# Nanobody design against a carbamoyl phosphate synthase domain

The target is the MGS-like domain of the carbamoyl phosphate synthase large chain from Macrococcus caseolyticus.

Target sequence: LQVKDHGTVLITVADKDKAEALGLAKRFHEVGYRIMATSGTAKLLKENDIPVVEVSKIGNEFNLLDVIRDGHVQIVINTMTKGKQIERDGFQIRRDSVDNGVPCLTSLDTARALLEVIESMTFNMNQM

Starting nanobody, numbered sequentially like the target: QVQLQESGGGLVQAGGSLRLSCAASGSINDIIAQGWYRQAPGKEREFVAGITSTGKTSYADSVKGRFTISRDNDTVYLQMNSLKPEDTAVYYCAALLFPGYGSNSSGRYWGQGTQVTVSS

Folding the sequences together gives this model.
Amino acid sequence: LQVKDHGTVLITVADKDKAEALGLAKRFHEVGYRIMATSGTAKLLKENDIPVVEVSKIGNEFNLLDVIRDGHVQIVINTMTKGKQIERDGFQIRRDSVDNGVPCLTSLDTARALLEVIESMTFNMNQM
Amino acid sequence: QVQLQESGGGLVQAGGSLRLSCAASGSINDIIAQGWYRQAPGKEREFVAGITSTGKTSYADSVKGRFTISRDNDTVYLQMNSLKPEDTAVYYCAALLFPGYGSNSSGRYWGQGTQVTVSS
């Protein structure tokens, strides 16, 4: 797992997690990360003036798996919800993330811990 | 701020071919993906073809084998062969890239559209 001081984070989270994810997204943005998100999360970020690229859910058109496969994403945050289709999508996201060397974080607590490391790296650069 | 300009539309008989072009200008660094969508009267806009920053292509099932998307520098092309009346639509070039701070955009930018009409 290699943590970078900038990059793009893909955020696709359950509805119950969106408010906390907004806070994390603001902090990622503040340290220089660009943000991609699926529709509900993207709407929330736009309403809070956070630049975001809305990516489609898995399907035939350009979608979240494509951004992972093409190397546009350095961190994936995907919180799971119950349901057969959601579990299948989550499995695909995790598999493609592993295949492409992208950390896939399935809890916001883990995402926050990673973000704290990134913020520390940014602080150390500014001290130099 | 990216500007997209389509060209190459027109009237063609069934079985014929057209080549659409989409020139991109402005802030085009870090384009994530480009593509073509179409909208027929009374229908919703639908995906036709896409090309990623690494050159990977994808196509709607209805156009596979007949349409080819390609890119040369800042211009994206859609070669449309074996055209059918059901391909009649306004074709829109699209680009996906990060919007500027404070933008209302979802990162997807559109051209004005070019009409393709396929007569029998």
């Amino acid at each position: 797992l290699q943590v970078k001081d900038h990059g793009t984070v893909l955020i696709t989270v359950a509805d119950k997690d969106k408010a906390e994810a907004l806070g994390l997204a603001k902090r990622f943005h503040e340290v220089g990360y660009r943000i991609m998100a699926t529709s509900g999360t993207a709407k929330l970020l736009k309403e809070n003036d956070i630049p975001v690229v809305e990516v489609s859910k898995i399907g035939n058109e350009f979608n979240l798996l494509d951004v992972i496969r093409d190397g546009h994403v350095q961190i994936v945050i995907n919180t799971m919800t119950k349901g057969k289709q959601i579990e299948r999508d989550g499995f695909q996201i995790r598999r493609d993330s592993v295949d492409n060397g992208v950390p896939c974080l399935t809890s916001l607590d883990t995402a926050r811990a990673l973000l704290e490391v990134i913020e520390s790296m940014t602080f150390n650069m500014n001290q130099m | 701020q990216v500007q997209l300009q389509e060209s190459g539309g027109g009237l063609v008989q069934a079985g014929g071919s057209l080549r659409l072009s989409c020139a991109a200008s402005g802030s085009i660094n870090d384009i994530i993906a480009q593509g073509w969508y179409r909208q027929a009267p009374g229908k919703e806009r639908e995906f036709v073809a896409g090309i990623t920053s690494t050159g990977k292509t994808s196509y709607a099932d209805s156009v596979k084998g007949r349409f080819t998307i390609s890119r040369d520098n800042d211009t994206v092309y859609l070669q449309m062969n074996s055209l059918k009346p059901e391909d009649t639509a306004v074709y829109y070039c699209a680009a996906l890239l990060f919007p500027g701070y404070g933008s209302n955009s979802s990162g997807r930018y559109w051209g004005q559209g070019t009409q393709v009409t396929v007569s029998s």

All structures and binding outcomes here are computed predictions, not laboratory measurements.

## Variant 1

Q: In the binder's CDR3, F98 rests on target T8, R34, I35, M36 and V53, S106 pairs backbones with E54, and G100 and G107 graze P51 and V52. Are F98→L, G100→R, S106→I and G107→K bad news for binding?

A: Yes, predicted binding suffers badly, and no reliable pose emerges. Replacing two flexible glycines may distort the loop.

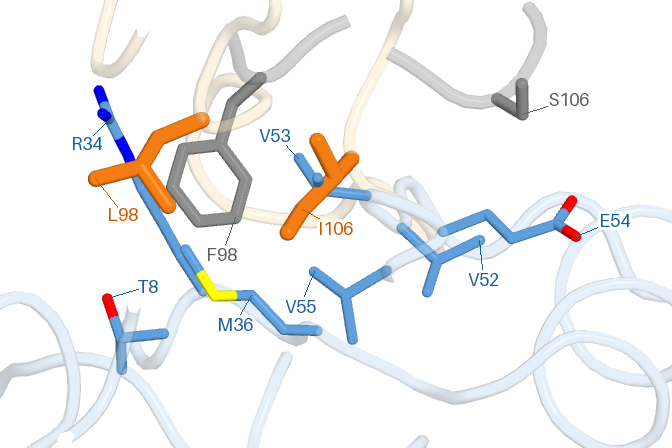
F98→L and S106→I overlaid on the parent pose near target R34, M36 and E54, with old side chains gray, new ones orange and target residues blue. Each close-up shows one of several predicted models, with close polar atoms joined by dashes; only those that persist from model to model count as bonds in the text.

## Variant 2

Q: Binder A33 (CDR1), T52 (CDR2) and L96 (CDR3) surround target F62, and T52 hydrogen-bonds to D70. Would A33→E, T52→N and L96→V, with S106→P at the E54 contact, mature affinity?

A: No, predicted affinity erodes sharply, leaving no dependable pose. Charge beside F62 may be costly, and proline cannot donate a backbone hydrogen bond.

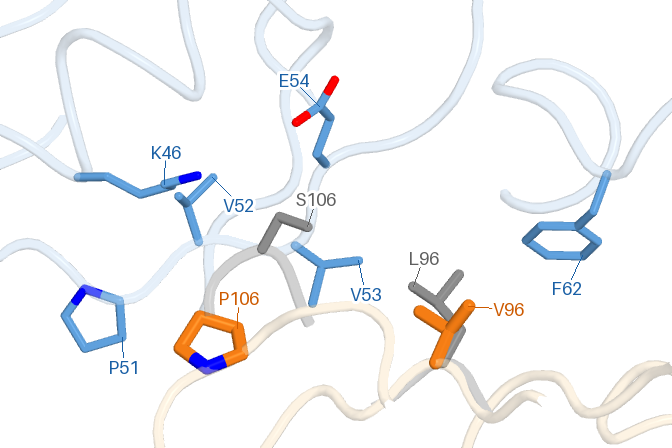
S106→P and L96→V overlaid on the parent pose near target V53, E54 and F62.

## Variant 3

Q: Binder I32 touches target M36, V53, F62 and H72, while its CDR1 neighbor Q34 has no steady partner. How would I32→L and Q34→M, with F98→L and S106→D in CDR3, change the interaction?

A: Predicted binding barely changes. The pose shifts and both leucines touch less, but binder R108 gains a hydrogen bond to the backbone of target E54, perhaps compensating.

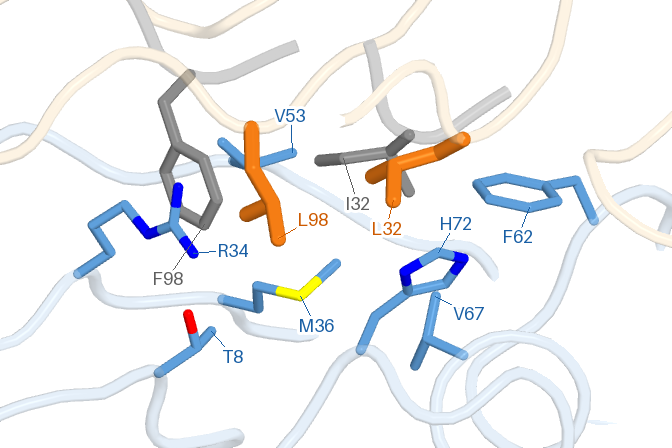
F98→L and I32→L near target R34, M36 and F62.

## Variant 4

Q: Binder T52 bonds to target D70, Y101 lies against H29 and P51, and G100 and G107 only brush the target. How is binding affected by T52→D, G100→A, Y101→T and G107→S?

A: Very negatively in the prediction, with no trustworthy pose. Aspartate beside acidic D70 may be repelled, though no substitution is isolated.

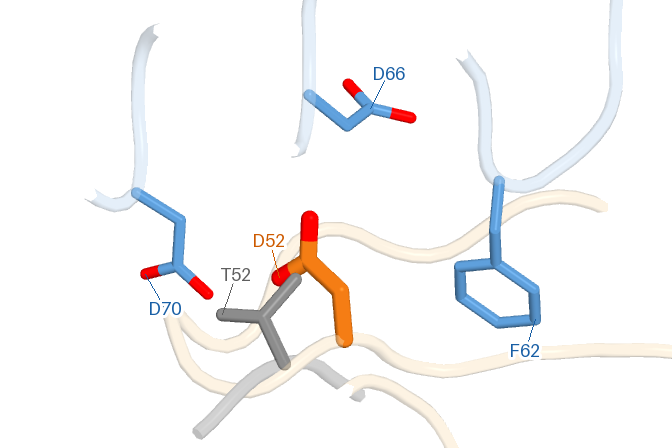
T52→D near target F62, D66 and D70.

## Variant 5

Q: Binder D30 in CDR1 forms a salt bridge with target R34, L96 touches V53 and F62, P99 touches P51 and V52, and G107 grazes V52. Any benefit from D30→F, L96→Y, P99→I and G107→W?

A: None: the set is a large predicted liability, without a credible pose. It removes a charge pair and may crowd the interface.

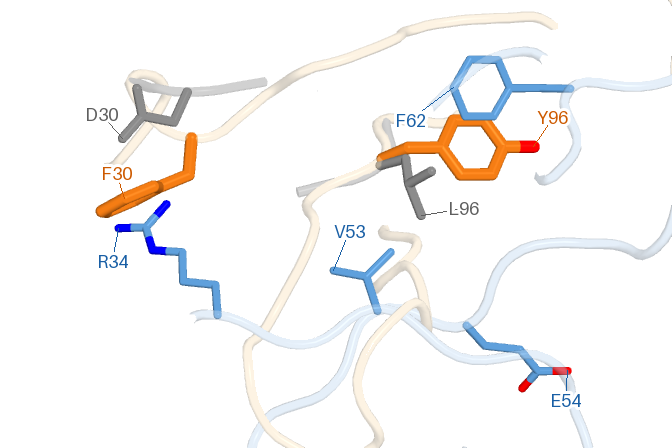
L96→Y and D30→F overlaid on the parent pose near target R34, V53 and F62.

## Variant 6

Q: Binder T52 meets target D70, F98 covers the M36 patch, and G100 and N104 skim P51 and K46. Are T52→E, F98→Y, G100→P and N104→Q bad news?

A: Yes, predicted binding falls steeply and the pose is uncertain. Another acid near D70 and a stiffer CDR3 are plausible causes.

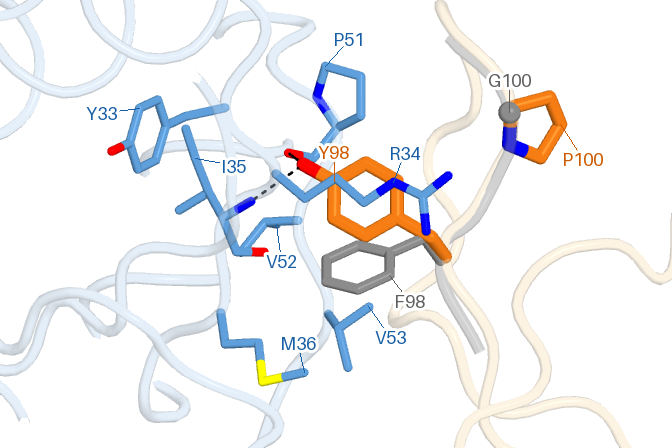
F98→Y and G100→P near target R34, M36 and P51.

## Variant 7

Q: Binder I32 and F98 share target M36 and V53, T52 touches F62 and D70, and Y101 touches H29 and P51. Would I32→T, T52→R, F98→Y and Y101→F mature affinity?

A: No, computed affinity erodes greatly, with no settled pose. Two new hydroxyls may suit the greasy patch poorly. Arginine complements D70 in charge but may be too large.

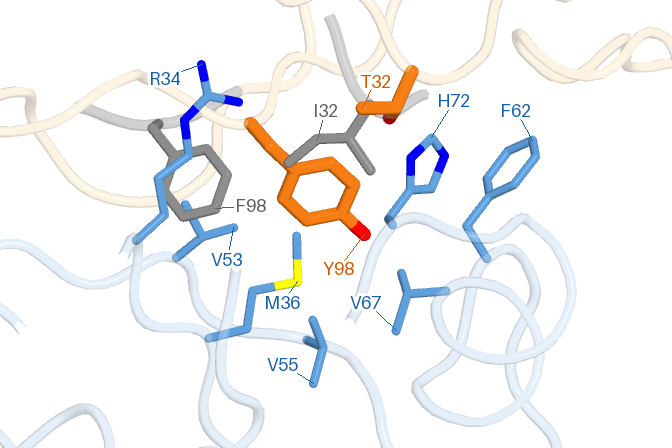
F98→Y and I32→T near target M36, V53 and F62.

## Variant 8

Q: Binder Y101 leans on target H29 and P51, and S106 bonds to E54 through its backbone. How would Y101→S and S106→T change the interaction?

A: Its predicted strength stays about level. S101 loses contact, and binder K56 loses its salt bridge to target D66. T106 adds packing on K46 and another bond to E54, possibly offsetting this. The starting design remains the parent sequence.

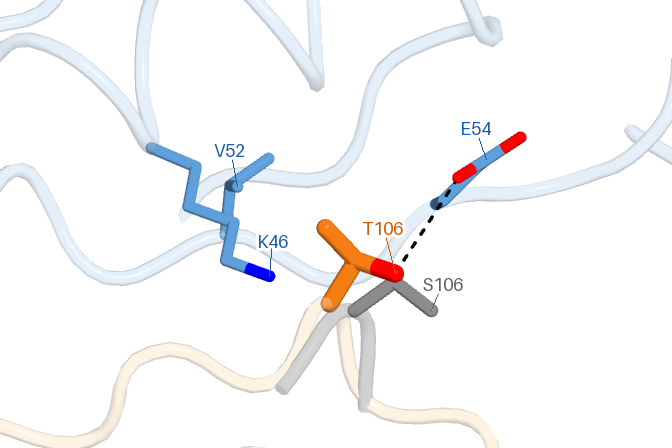
S106→T near target K46, V52 and E54.

## Variant 9

Q: Binder S58 in CDR2 has no steady partner, while Y101 touches target H29 and P51. How is binding affected by S58→K and Y101→P?

A: Positively, by prediction, and both substitutions enter the parent sequence. K58 forms a salt bridge with target D66, replacing binder K56 there, and bonds to the backbones of G59 and E61. P101 makes no steady contact, so lysine's reach into this acidic loop is the likelier explanation.

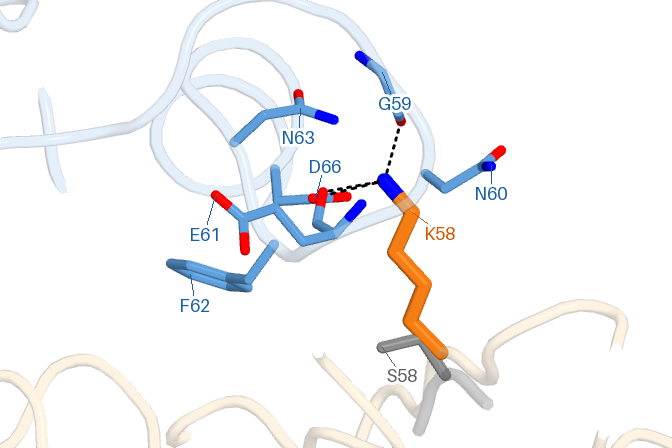
S58→K near target G59, E61 and D66.

## Variant 10

Q: Binder T52 packs against target F62 and D70, bonding to the latter, and S106 pairs with the E54 backbone. Any benefit from T52→N and S106→D?

A: None; the pair is a predicted liability. N52 keeps the bond, but binder S53 and T54 lose theirs to D70. D106 sits close to the like charge of E54. Either effect could contribute.

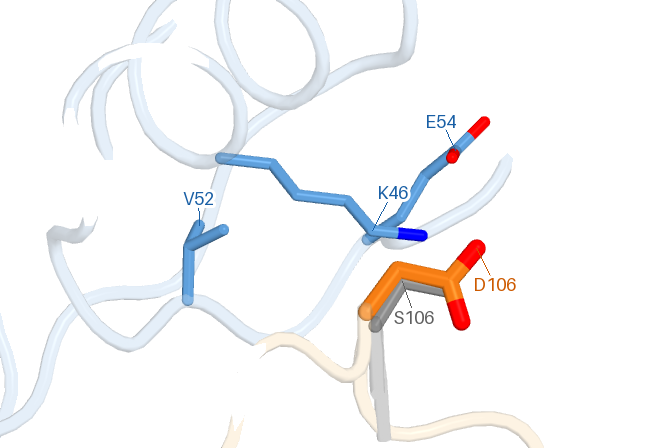
S106→D near target K46, V52 and E54.

## Variant 11

Q: Binder K56 in CDR2 now bonds to the backbone of target R69, and P99 grazes V52 and V53. Are K56→F and P99→F bad news?

A: Yes, predicted binding suffers greatly. Neither ring finds a firm contact, and binder S106 loses its backbone bond to E54. Removing proline may reshape CDR3.

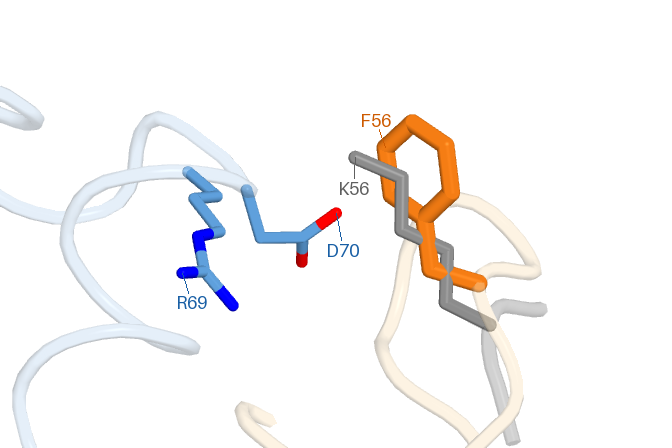
K56→F near target R69 and D70.

## Variant 12

Q: Binder I32 and A33 touch target F62, K56 bonds to R69, and R108 in CDR3 brushes E54. Would I32→L, A33→F, K56→S and R108→D mature affinity?

A: Yes, predicted affinity matures, and all four join the parent sequence. F33 reaches target I58 as well as F62, binder framework residues Y37 and W110 also engage I58, and D108 lies against K57. These gains seem to outweigh lost bonds to R69 and D70, though the credit cannot be divided.

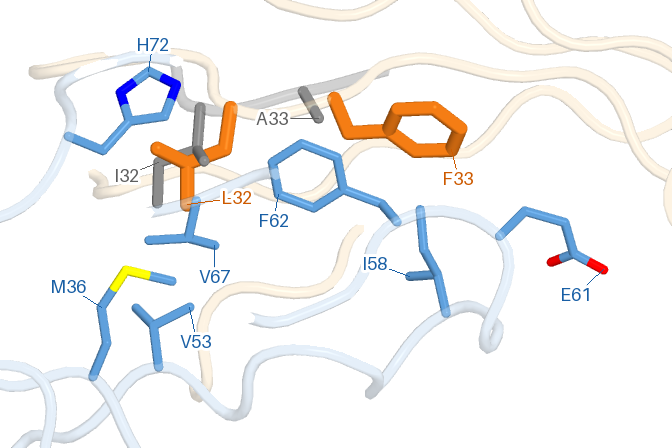
I32→L and A33→F near target M36, I58 and F62.

## Variant 13

Q: Binder D30 pairs with target R34, T52 touches F62, T54 touches D70, and K58 pairs with D66. How would D30→Y, T52→W, T54→Q and K58→S change the interaction?

A: They are predicted to weaken it severely, and no convincing pose remains. Losing two salt bridges while enlarging position 52 is a likely reason.

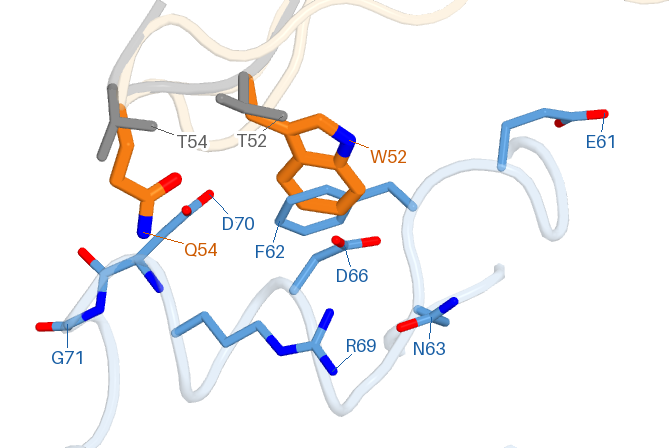
T52→W and T54→Q overlaid on the parent pose near target F62, D66 and D70.

## Variant 14

Q: Binder L32, F33 and T52 cluster on target F62, and S53 bonds to H72. How is binding affected by L32→M, F33→K, T52→Y and S53→Y?

A: Very negatively in the model, which finds no reliable pose. Lysine puts charge on a hydrophobic patch, and two tyrosines may overcrowd CDR2.

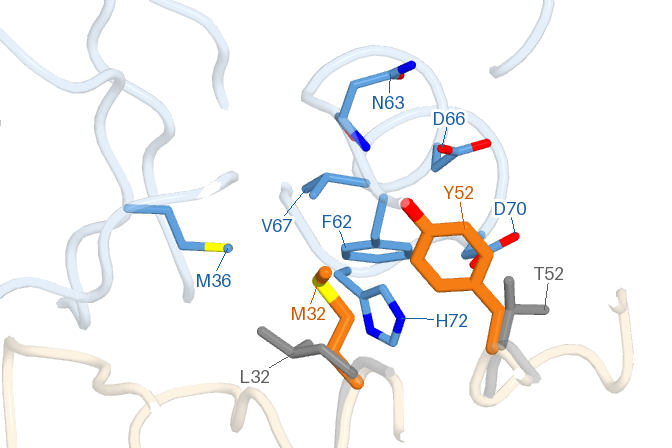
L32→M and T52→Y overlaid on the parent pose near target F62, D70 and H72.

## Variant 15

Q: Binder T54 rests on target D70, and F98 on T8, R34, M36 and V53. Any benefit from T54→H and F98→L?

A: None; the predicted loss is large. Both positions keep their partners, but binder F33 and Y37 let go of target I58, and D108 of K57. The substitutions may disturb the fit at a distance.

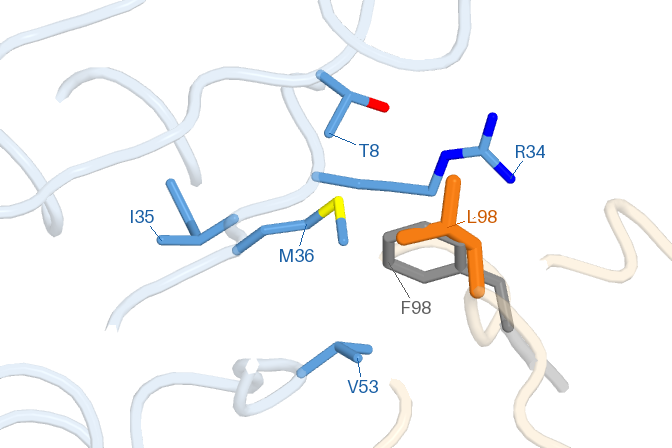
F98→L near target T8, R34, M36 and V53.

## Variant 16

Q: Binder N29 in CDR1 bonds to target R34, F33 touches I58 and F62, A95 grazes I58, and L96 touches V53, V55 and F62. Are N29→S, F33→Y, A95→L and L96→I bad news?

A: Yes, predicted binding drops far. Y33 keeps its contacts, but S29 and L95 have no steady partner, I96 only skims the target, and binder L32 leaves F62. The hydrophobic center probably fits less well.

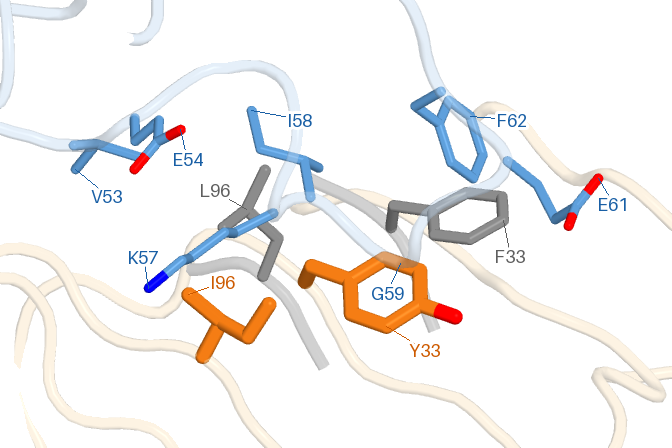
L96→I and F33→Y near target V53, I58 and F62.

## Variant 17

Q: With binder T54 still on target D70 and F98 on the M36 patch, would T54→S and F98→L mature affinity?

A: No, predicted affinity erodes. S54 hydrogen-bonds to D70, but L98 retains only R34 and M36, and binder T52 and W110 lose F62 and I58. Thinner packing may be responsible.

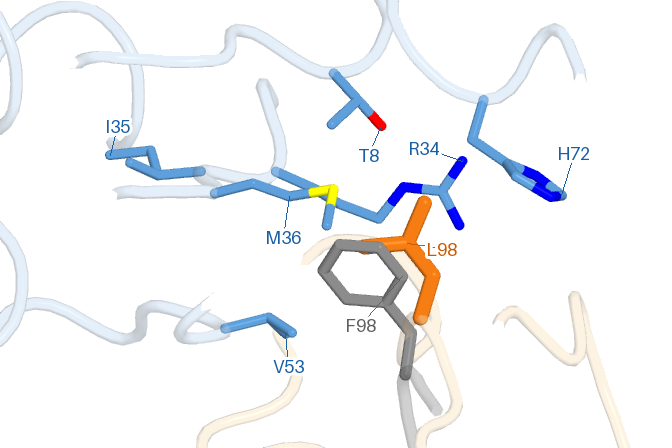
F98→L near target R34, M36 and V53.

## Variant 18

Q: Binder F98 covers target T8, R34, M36 and V53, while S106 now only brushes K46 and V52 to E54. How would F98→L and S106→D change the interaction?

A: They are predicted to strengthen it, and both are kept. L98 holds all four partners and adds a backbone bond to R34, while D106 forms salt bridges with K46 and K57. Aspartate sat near acidic E54 in variant 10, so its value seems to depend on the pose. F98→L fared poorly alongside T54 substitutions, which suggests its companion matters.

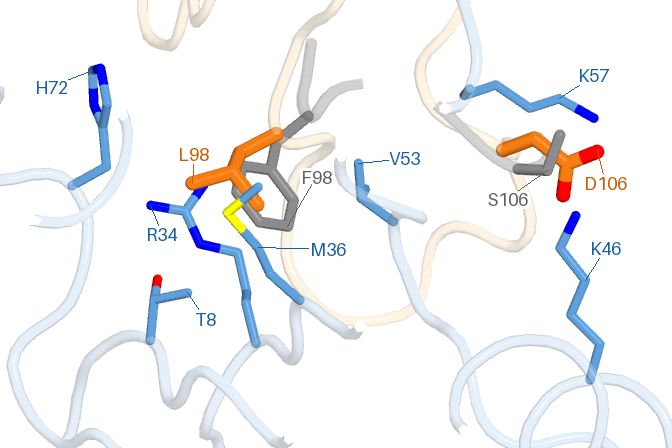
F98→L and S106→D near target R34, K46 and K57.

## What the predictions favor

Variant 18 is the best design, with a confidently modelled interface and far better predicted binding than the start. It carries I32→L, A33→F, K56→S, S58→K, F98→L, Y101→P, S106→D and R108→D.

Final sequence: QVQLQESGGGLVQAGGSLRLSCAASGSINDILFQGWYRQAPGKEREFVAGITSTGSTKYADSVKGRFTISRDNDTVYLQMNSLKPEDTAVYYCAALLLPGPGSNSDGDYWGQGTQVTVSS

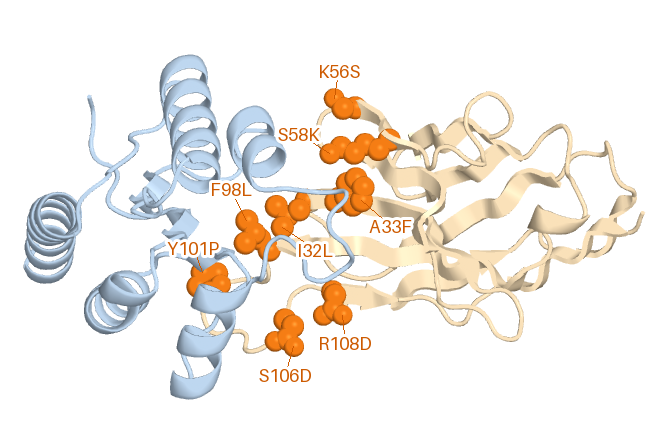
The final complex, with the target pale blue, the binder pale orange and side chains that differ from the start as orange spheres.

The predictions favor hydrophobic side chains at binder positions 32, 33, 96 and 98, covering target M36, V53, I58 and F62, with framework Y37 and W110 supporting the I58 contact. Around this center they favor complementary charges: binder D30 with target R34, K58 with D66, and D106 with K46 and K57, with D108 alongside. Small hydroxyl-bearing residues at binder positions 52 to 54 suit the surface around target D70 and H72.

The predictions argue against charge beside target F62, bulk in this part of CDR2, and replacing the binder's CDR3 glycines or P99. Every variant that changes binder T52 or T54 does worse. Substitutions always come in groups here, so these cautions remain inferences.